Researcher: The target is bacterial 50S ribosomal protein L29: MTMKLRKNDLLEIKKGGLTAIVAKLTQLQVERAKLAGLKMKNELKNLREPKVIRRAIAQLQTLISQVKEIK

The starting antibody Fv, numbered sequentially along each chain, is: VH: QVQLQQPGAELVKPGASVKVSCKASGYDFTDDYMYWVKQRPGQGLEWIGRIFPGDGDVNYNQKFKGKATLTVDKSSSTAYMQLSSLTSEDSAVYYCAIDGGGLFRYMKYWGQGTSVTVSS VL: DIVMTQSQKFMSTSVGDRVSVTCKASQNINSNLAWYQQKPGQSPKALIYSALIRSSGVPDRFTGSGSGTDFTLTISNVQSEDLAEYFCQQSSNLPLTFGAGTKLELK

Structure prediction before any mutation:
Amino acid sequence: MTMKLRKNDLLEIKKGGLTAIVAKLTQLQVERAKLAGLKMKNELKNLREPKVIRRAIAQLQTLISQVKEIK
Amino acid sequence: QVQLQQPGAELVKPGASVKVSCKASGYDFTDDYMYWVKQRPGQGLEWIGRIFPGDGDVNYNQKFKGKATLTVDKSSSTAYMQLSSLTSEDSAVYYCAIDGGGLFRYMKYWGQGTSVTVSS
Amino acid sequence: DIVMTQSQKFMSTSVGDRVSVTCKASQNINSNLAWYQQKPGQSPKALIYSALIRSSGVPDRFTGSGSGTDFTLTISNVQSEDLAEYFCQQSSNLPLTFGAGTKLELK
């Protein structure tokens, strides 16, 4: 399981601009909802995965705020 | 800085097994999935599977279940892929590679490949 | 399994040209696509991930575009060192799957 977005990964995503950042955030939010459903049914095989996704979402939300502030 | 060292070649007999090593350095070995990829001329690239060294979580391509076994030795920062019951179809270059981070599931850093040759 | 199709096995070009390598997925993969470059005798090198994002150290003459099922790697101002094989890879579902590759050749 990939544990988190690394610093260099965040820098690369930032270069893709707001569109790339938002697209990835949306995708992770869908995955988070999917994993939450599996956890509620006791069907989730990797219990660390929801925490990893939550951390990545928070990192991307911070990045969106940073990009908007530069404007 | 990130390096994956693989042996250059392995010559093996049909029916035997081989264990290909991939020694990692320049990052925290327990933080990222290690991926394994097979390449034959004309057959392209095939994803074999991945292992997370931190907890041993493994995902196999169904095509390679029973053929490939992925393990790690955390103390030596080394990943291993064992190929069993070798046939000529297993002759290929095998790469180890590190996940690019996050949930992107792409291979950012690659070993130089191990050429496995199965000869009768 | 998601099938990745690169319809052109070979593409001819000249230094300075603009070329586009295409890749089609058998189902919607959103932006979960990576592009790799491979030169003879070398391991693949990651160029683009998440359809759009250049990996560190990749020249900005390489651009990725597309989403859903249709994806393009565009190389502007082709250089002699860009003559290589290019593979797409979907990262949406396990097993990860690759296109068969497109070889870019000098004309």
């Amino acid at each position: 399981m990939t544990m988190k977005l690394r610093k260099n990964d965040l820098l690369e995503i930032k270069k893709g601009g707001l569109t790339a950042i938002v697209a990835k955030l949306t995708q992770l939010q869908v995955e988070r909802a999917k994993l939450a459903g599996l956890k509620m049914k006791n069907e989730l095989k990797n219990l660390r995965e929801p925490k990893v996704i939550r951390r990545a979402i928070a990192q991307l939300q911070t990045l969106i705020s940073q990009v908007k502030e530069i404007k | 800085q990130v390096q994956l060292q693989q042996p250059g070649a392995e010559l093996v007999k049909p029916g035997a097994s081989v264990k290909v090593s991939c020694k990692a350095s320049g990052y925290d070995f327990t933080d990222d999935y290690m991926y394994w990829v097979k390449q034959r001329p004309g057959q392209g690239l095939e994803w074999i599977g991945r292992i997370f060294p931190g907890d041993g979580d493994v995902n196999y391509n169904q095509k390679f279940k029973g053929k490939a076994t992925l393990t790690v030795d955390k103390s030596s920062s080394t990943a291993y892929m064992q190929l069993s019951s070798l046939t000529s179809e297993d002759s290929a270059v095998y790469y180890c590679a590190i996940d690019g981070g996050g949930l992107f599931r792409y291979m950012k850093y690659w070993g130089q490949g191990t050429s496995v040759t199965v000869s009768s | 399994d998601i099938v990745m199709t690169q319809s052109q096995k070979f593409m001819s070009t000249s230094v300075g040209d603009r070329v586009s390598v295409t890749c089609k997925a058998s189902q919607n993969i959103n932006s979960n696509l990576a592009w790799y470059q491979q030169k003879p005798g070398q391991s693949p090198k990651a160029l683009i991930y998440s359809a759009l994002i250049r990996s560190s150290g990749v020249p900005d003459r390489f651009t990725g575009s597309g989403s859903g099922t249709d994806f393009t790697l565009t190389i502007s101002n082709v250089q002699s060192e860009d003559l290589a094989e290019y593979f797409c890879q979907q990262s949406s579902n396990l097993p990860l799957t690759f296109g068969a590759g497109t070889k870019l050749e000098l004309k």

Modeller: All structures and binding changes here are computed, not measured.

Researcher: What does light-chain S55P do in CDR-L2?

Modeller: Predicted affinity increases, and this becomes the parent. Serine and proline both only graze target Glu12, but heavy-chain Leu103 gains contact with target Leu5, and light-chain Ser50 hydrogen-bonds to target Lys24. Proline's rigid ring may help position the loops.

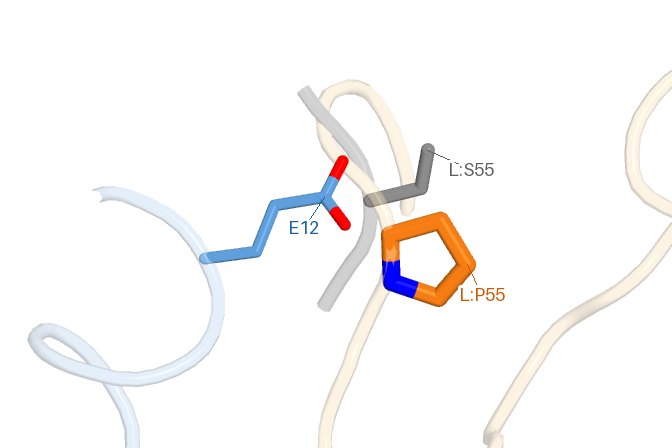
Light-chain S55P beside target Glu12, with the old side chain gray, the new orange and target residues blue. In every panel, a dashed line is a polar contact in that particular model; only those that persist from model to model count as bonds in the text.

Researcher: And heavy-chain D32S+G100K, in CDR-H1 and CDR-H3?

Modeller: Predicted binding is reduced, so the parent stays. The complex cannot be modelled reliably. Serine cannot keep Asp32's salt bridge to target Arg6, and lysine adds bulk and charge near target Asp9, but either mutation could be responsible.

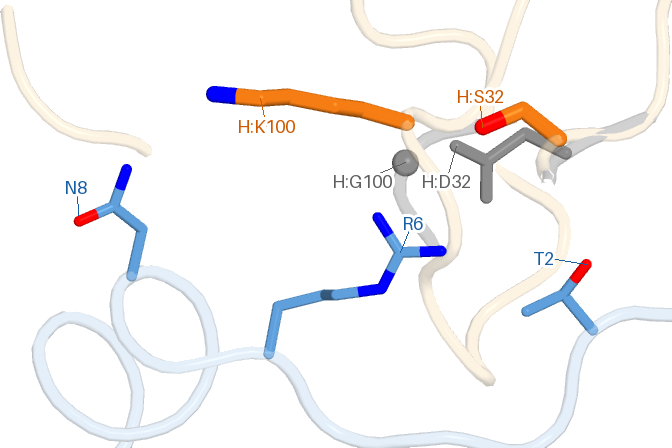
Heavy-chain D32S+G100K with target Thr2, Arg6 and Asn8.

Researcher: How about heavy-chain Y33G+K108R with light-chain S31I?

Modeller: Predicted binding is greatly improved, giving a new parent. In CDR-L1, Ser31 only skims target Gln27, whereas isoleucine lies against the helix at Ala23, Lys24 and Gln27. Arg108 keeps lysine's salt bridge to target Glu12, and removing Tyr33 sacrifices only a faint contact with target Asn46. The added hydrophobic packing is a plausible cause, though it is not isolated.

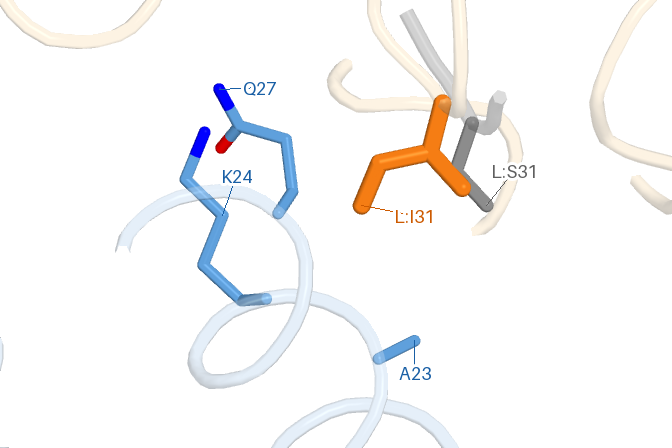
Light-chain S31I with target Ala23, Lys24 and Gln27.

Researcher: What follows from heavy-chain D32Q+G101Y plus light-chain P55I?

Modeller: Predicted affinity decreases sharply, and all are dropped. Neutral Gln32 loses the hydrogen bond to target Thr2 and the salt bridge to Arg6. Tyr101 meets target Thr2, Lys4, Leu5 and Ala56, while heavy-chain Leu103 loses Leu5, suggesting that the ring displaces existing packing. Ile55, like proline, hardly reaches target Glu12.

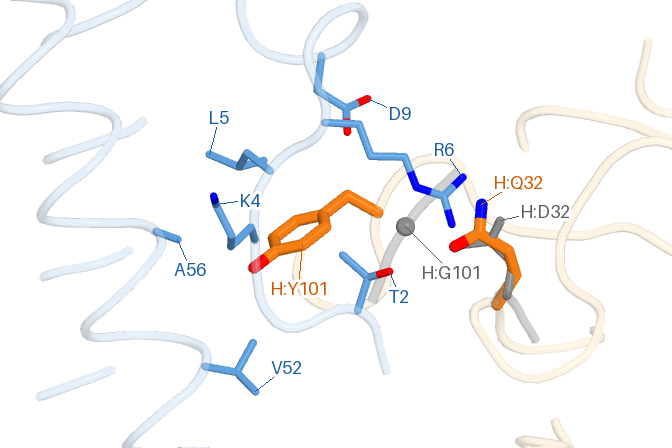
Heavy-chain G101Y+D32Q with target Thr2, Lys4, Leu5, Arg6 and Ala56.

Researcher: And light-chain P55A alone?

Modeller: It underperforms in silico, so proline stays. Both residues merely brush target Glu12, so contacts do not explain the difference. A role for proline in shaping the backbone would fit.

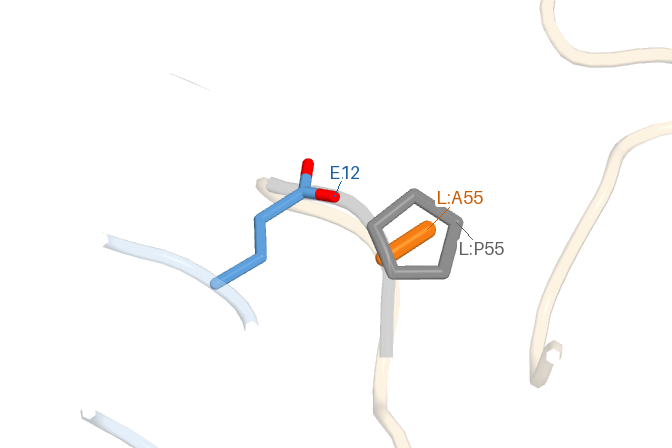
Light-chain P55A beside target Glu12.

Researcher: What about heavy-chain L103V with light-chain framework Y49F?

Modeller: The pair is predicted to be very damaging and is discarded. No dependable binding arrangement emerges. In the parent, Leu103 nestles against target Leu5 and Val52, and Tyr49 hydrogen-bonds to target Glu12. Valine has less reach and phenylalanine lacks the hydroxyl, so either could matter.

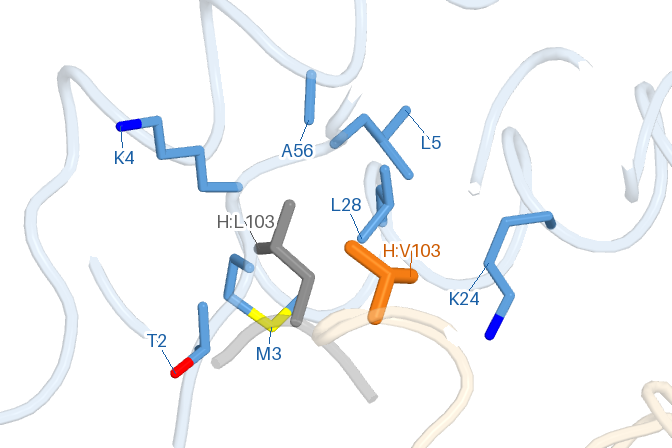
Heavy-chain L103V with target Leu5, Lys24 and Leu28.

Researcher: How does heavy-chain F104L+Y106R plus light-chain L52F fare?

Modeller: It underperforms the parent badly in silico and is set aside. Leu104 keeps phenylalanine's contacts with target Leu5 and Asp9 but loses Ile13 and Lys24. Arg106 forms new salt bridges to target Asp9 and Glu12, and Phe52 extends from target Ala20 to Ala23. Light-chain Ile53 loses target Glu12. The added contacts apparently fail to compensate.

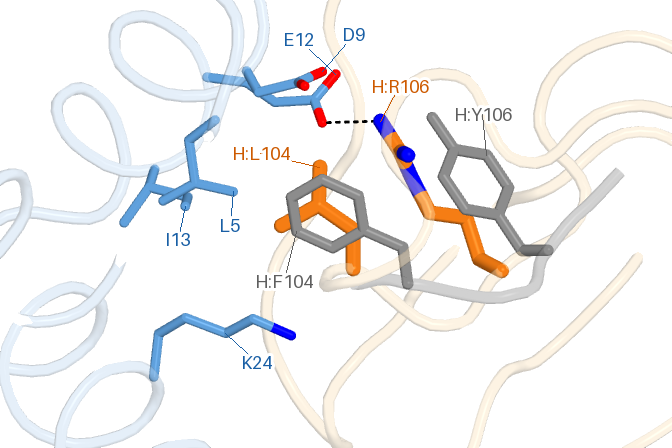
Heavy-chain F104L+Y106R with target Leu5, Asp9, Glu12, Ile13 and Lys24.

Researcher: And heavy-chain D32L+F52L+G100R?

Modeller: Predicted binding is reduced, leaving the parent in place. Leu32 gives up target Thr2 and Arg6, and Leu52 loses a marginal contact with target Met1. Arg100 pairs with target Asp9 but sits near the likewise positive Arg6. Trading attraction to Arg6 for repulsion may hurt, as may heavy-chain Phe104's lost contacts with target Ile13 and Lys24.

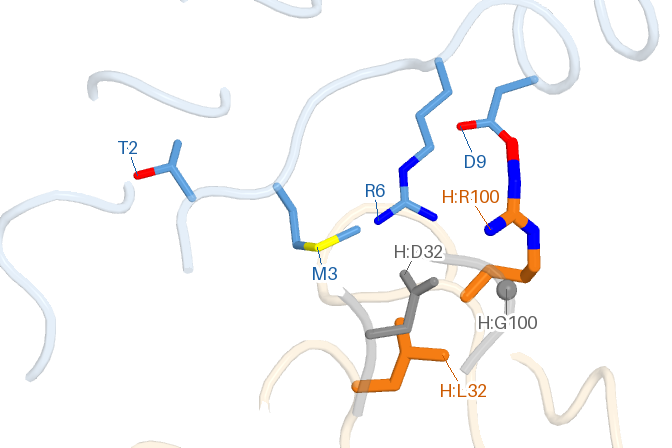
Heavy-chain G100R+D32L with target Thr2, Arg6 and Asp9.

Researcher: What does light-chain S50W+I53Y+P55N do to CDR-L2?

Modeller: Predicted affinity decreases steeply, so the parent is kept. The placement on the target is too uncertain to read. Large aromatics replace Ser50, which hydrogen-bonds to target Lys24, and Ile53, which rests against target Glu12 and Ile13. Crowding is plausible, as is a cost from losing proline.

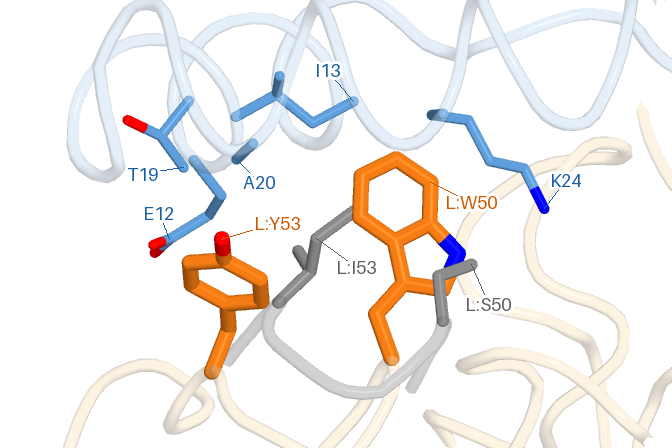
Light-chain I53Y+S50W with target Glu12, Ile13, Ala20 and Lys24.

Researcher: And light-chain L52N, in the same loop?

Modeller: It is predicted to be highly damaging, so leucine stays. Leucine covers target Ala20, which asparagine scarcely reaches. Alanine's methyl group offers no hydrogen bond to an amide, so this spot probably needs a nonpolar partner.

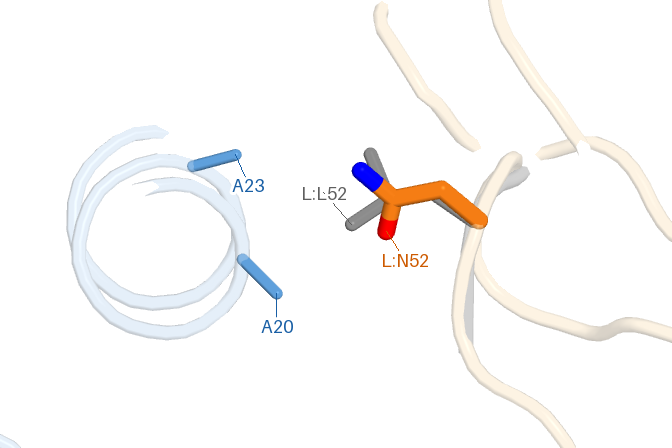
Light-chain L52N with target Ala20 and Ala23.

Researcher: What happens with heavy-chain D57E+F104S?

Modeller: The pair outperforms in silico and becomes the parent. Ser104 trades phenylalanine's packing against target Leu5, Asp9, Ile13 and Lys24 for a hydrogen bond to Lys24. Heavy-chain Gly102 gains backbone hydrogen bonds to target Asp9 and Lys24, so a small polar residue may let CDR-H3 settle closer. In CDR-H2, Glu57 adds only a light touch on target Asn46, but its contribution cannot be separated.

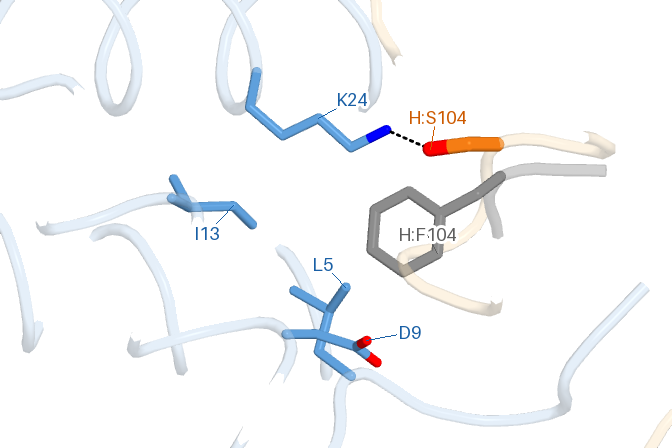
Heavy-chain F104S with target Leu5, Asp9, Ile13 and Lys24.

Researcher: How about heavy-chain D99N with light-chain Y49S?

Modeller: Predicted affinity decreases, and neither is kept. Position 99 makes no lasting contact with either residue. Ser49 loses tyrosine's packing and hydrogen bond with target Glu12, and heavy-chain Ser104 loses its bond to target Lys24. Serine's hydroxyl probably cannot reach far enough.

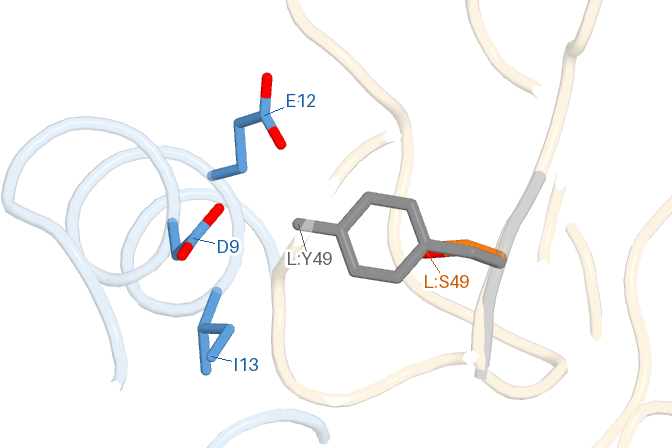
Light-chain Y49S with target Asp9, Glu12 and Ile13.

Researcher: And heavy-chain R105K, in CDR-H3?

Modeller: Predicted binding is essentially unchanged, and the parent keeps arginine. Neither side chain engages the target consistently, and the charge is conserved.

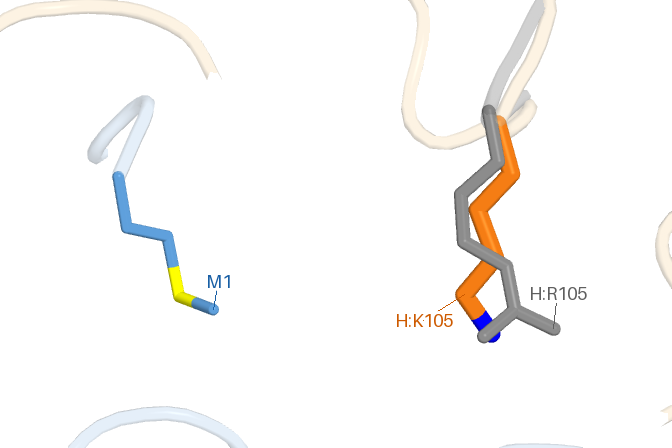
Heavy-chain R105K with target Met1.

Researcher: What does heavy-chain G101Q do in that loop?

Modeller: Predicted binding is greatly reduced, so glycine stays. Glycine only skirts target Arg6 and Asp9, while glutamine presses against Leu5 and Asp9. However, heavy-chain Gly102 loses its backbone hydrogen bonds to target Asp9 and Lys24, and Leu103 loses its own to Lys24. As the tyrosine trial also suggests, bulk here seems to disturb the loop's fit.

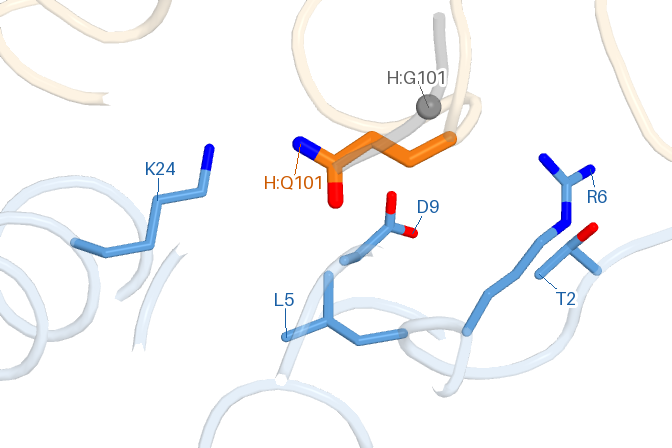
Heavy-chain G101Q with target Leu5, Arg6, Asp9 and Lys24.

Researcher: And light-chain N30Y, in CDR-L1?

Modeller: It is predicted to be tolerated without clear benefit, and is not carried forward. Tyrosine lies against target Val30, which asparagine only grazes, but that extra packing appears to matter little.

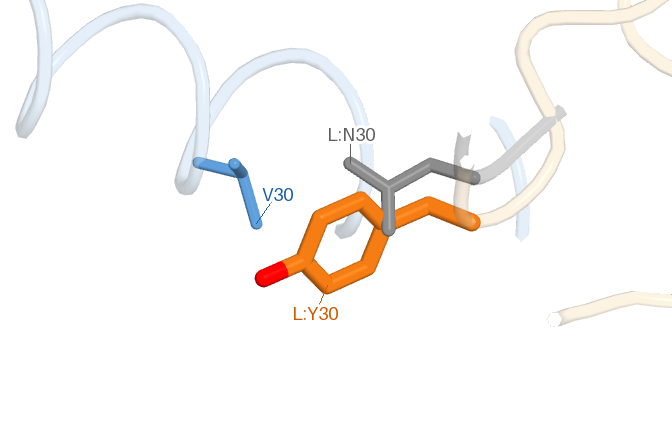
Light-chain N30Y beside target Val30.

Researcher: What about heavy-chain L103P with light-chain N32K?

Modeller: The pair underperforms in silico and is dropped. Pro103 keeps target Leu28 and gains Met3, but loses Leu5, Val52 and the backbone hydrogen bond to Lys24. Neighbouring Gly102 loses its backbone bonds too. Lys32 exchanges asparagine's hydrogen bond and packing with target Gln27 for a salt bridge to Glu31, close to the positive Lys34. Either mutation could be costly.

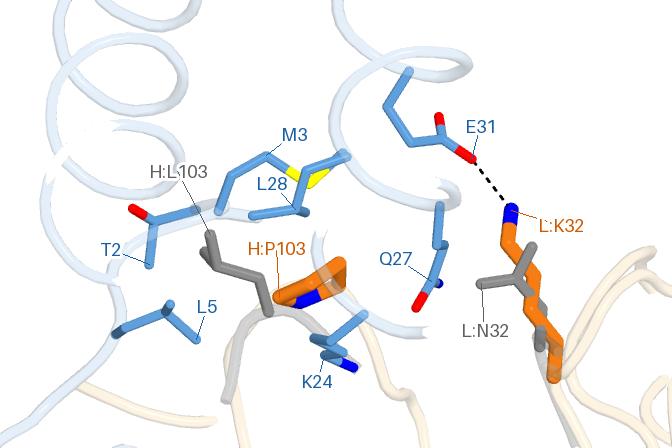
Heavy-chain L103P+N32K with target Met3, Leu5, Lys24, Gln27, Leu28 and Glu31.

Researcher: Which design is best overall?

Modeller: The one carrying heavy-chain Y33G+D57E+F104S+K108R and light-chain S31I+S55P. Its interface is modelled with confidence, and its predicted binding is greatly improved over the start.

Its sequence is: VH: QVQLQQPGAELVKPGASVKVSCKASGYDFTDDGMYWVKQRPGQGLEWIGRIFPGDGEVNYNQKFKGKATLTVDKSSSTAYMQLSSLTSEDSAVYYCAIDGGGLSRYMRYWGQGTSVTVSS VL: DIVMTQSQKFMSTSVGDRVSVTCKASQNININLAWYQQKPGQSPKALIYSALIRPSGVPDRFTGSGSGTDFTLTISNVQSEDLAEYFCQQSSNLPLTFGAGTKLELK

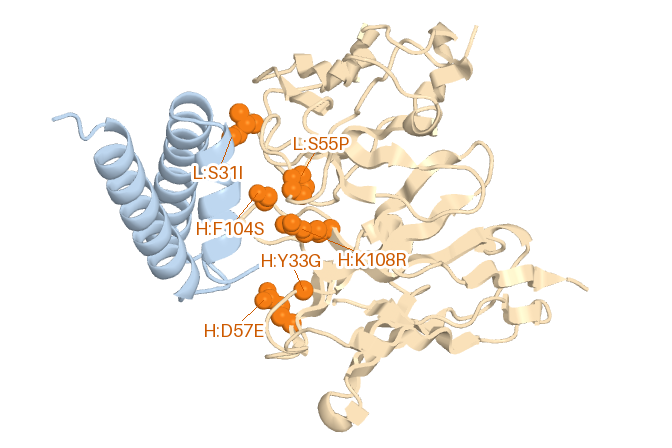
The final complex, with the target pale blue, the binder pale orange and side chains differing from the start as orange spheres.

Researcher: What does this target want from a binder?

Modeller: The predictions favor a close-fitting heavy-chain CDR-H3, with glycine at 101, the Gly102 backbone bonding to target Asp9 and Lys24, a small polar residue at 104, and leucine at 103 against target Leu5, Leu28 and Val52. They also favor heavy-chain Asp32 opposite target Arg6, and a positive residue at 108 opposite Glu12.

On the light chain, they favor hydrophobic side chains at 31, 52 and 53 along the target's helices, with proline at 55. Hydrogen bonds come from Asn32 to target Gln27, Ser50 to Lys24, and Tyr49 and Ser56 to Glu12. Many of these preferences rest on combined mutations.

The clearest things to avoid are bulk at heavy-chain 101 and a polar replacement for light-chain Leu52. Positive charge near target Arg6 or Lys34 is also suspect, and new contacts are not predicted to pay when they displace the CDR-H3 backbone bonds.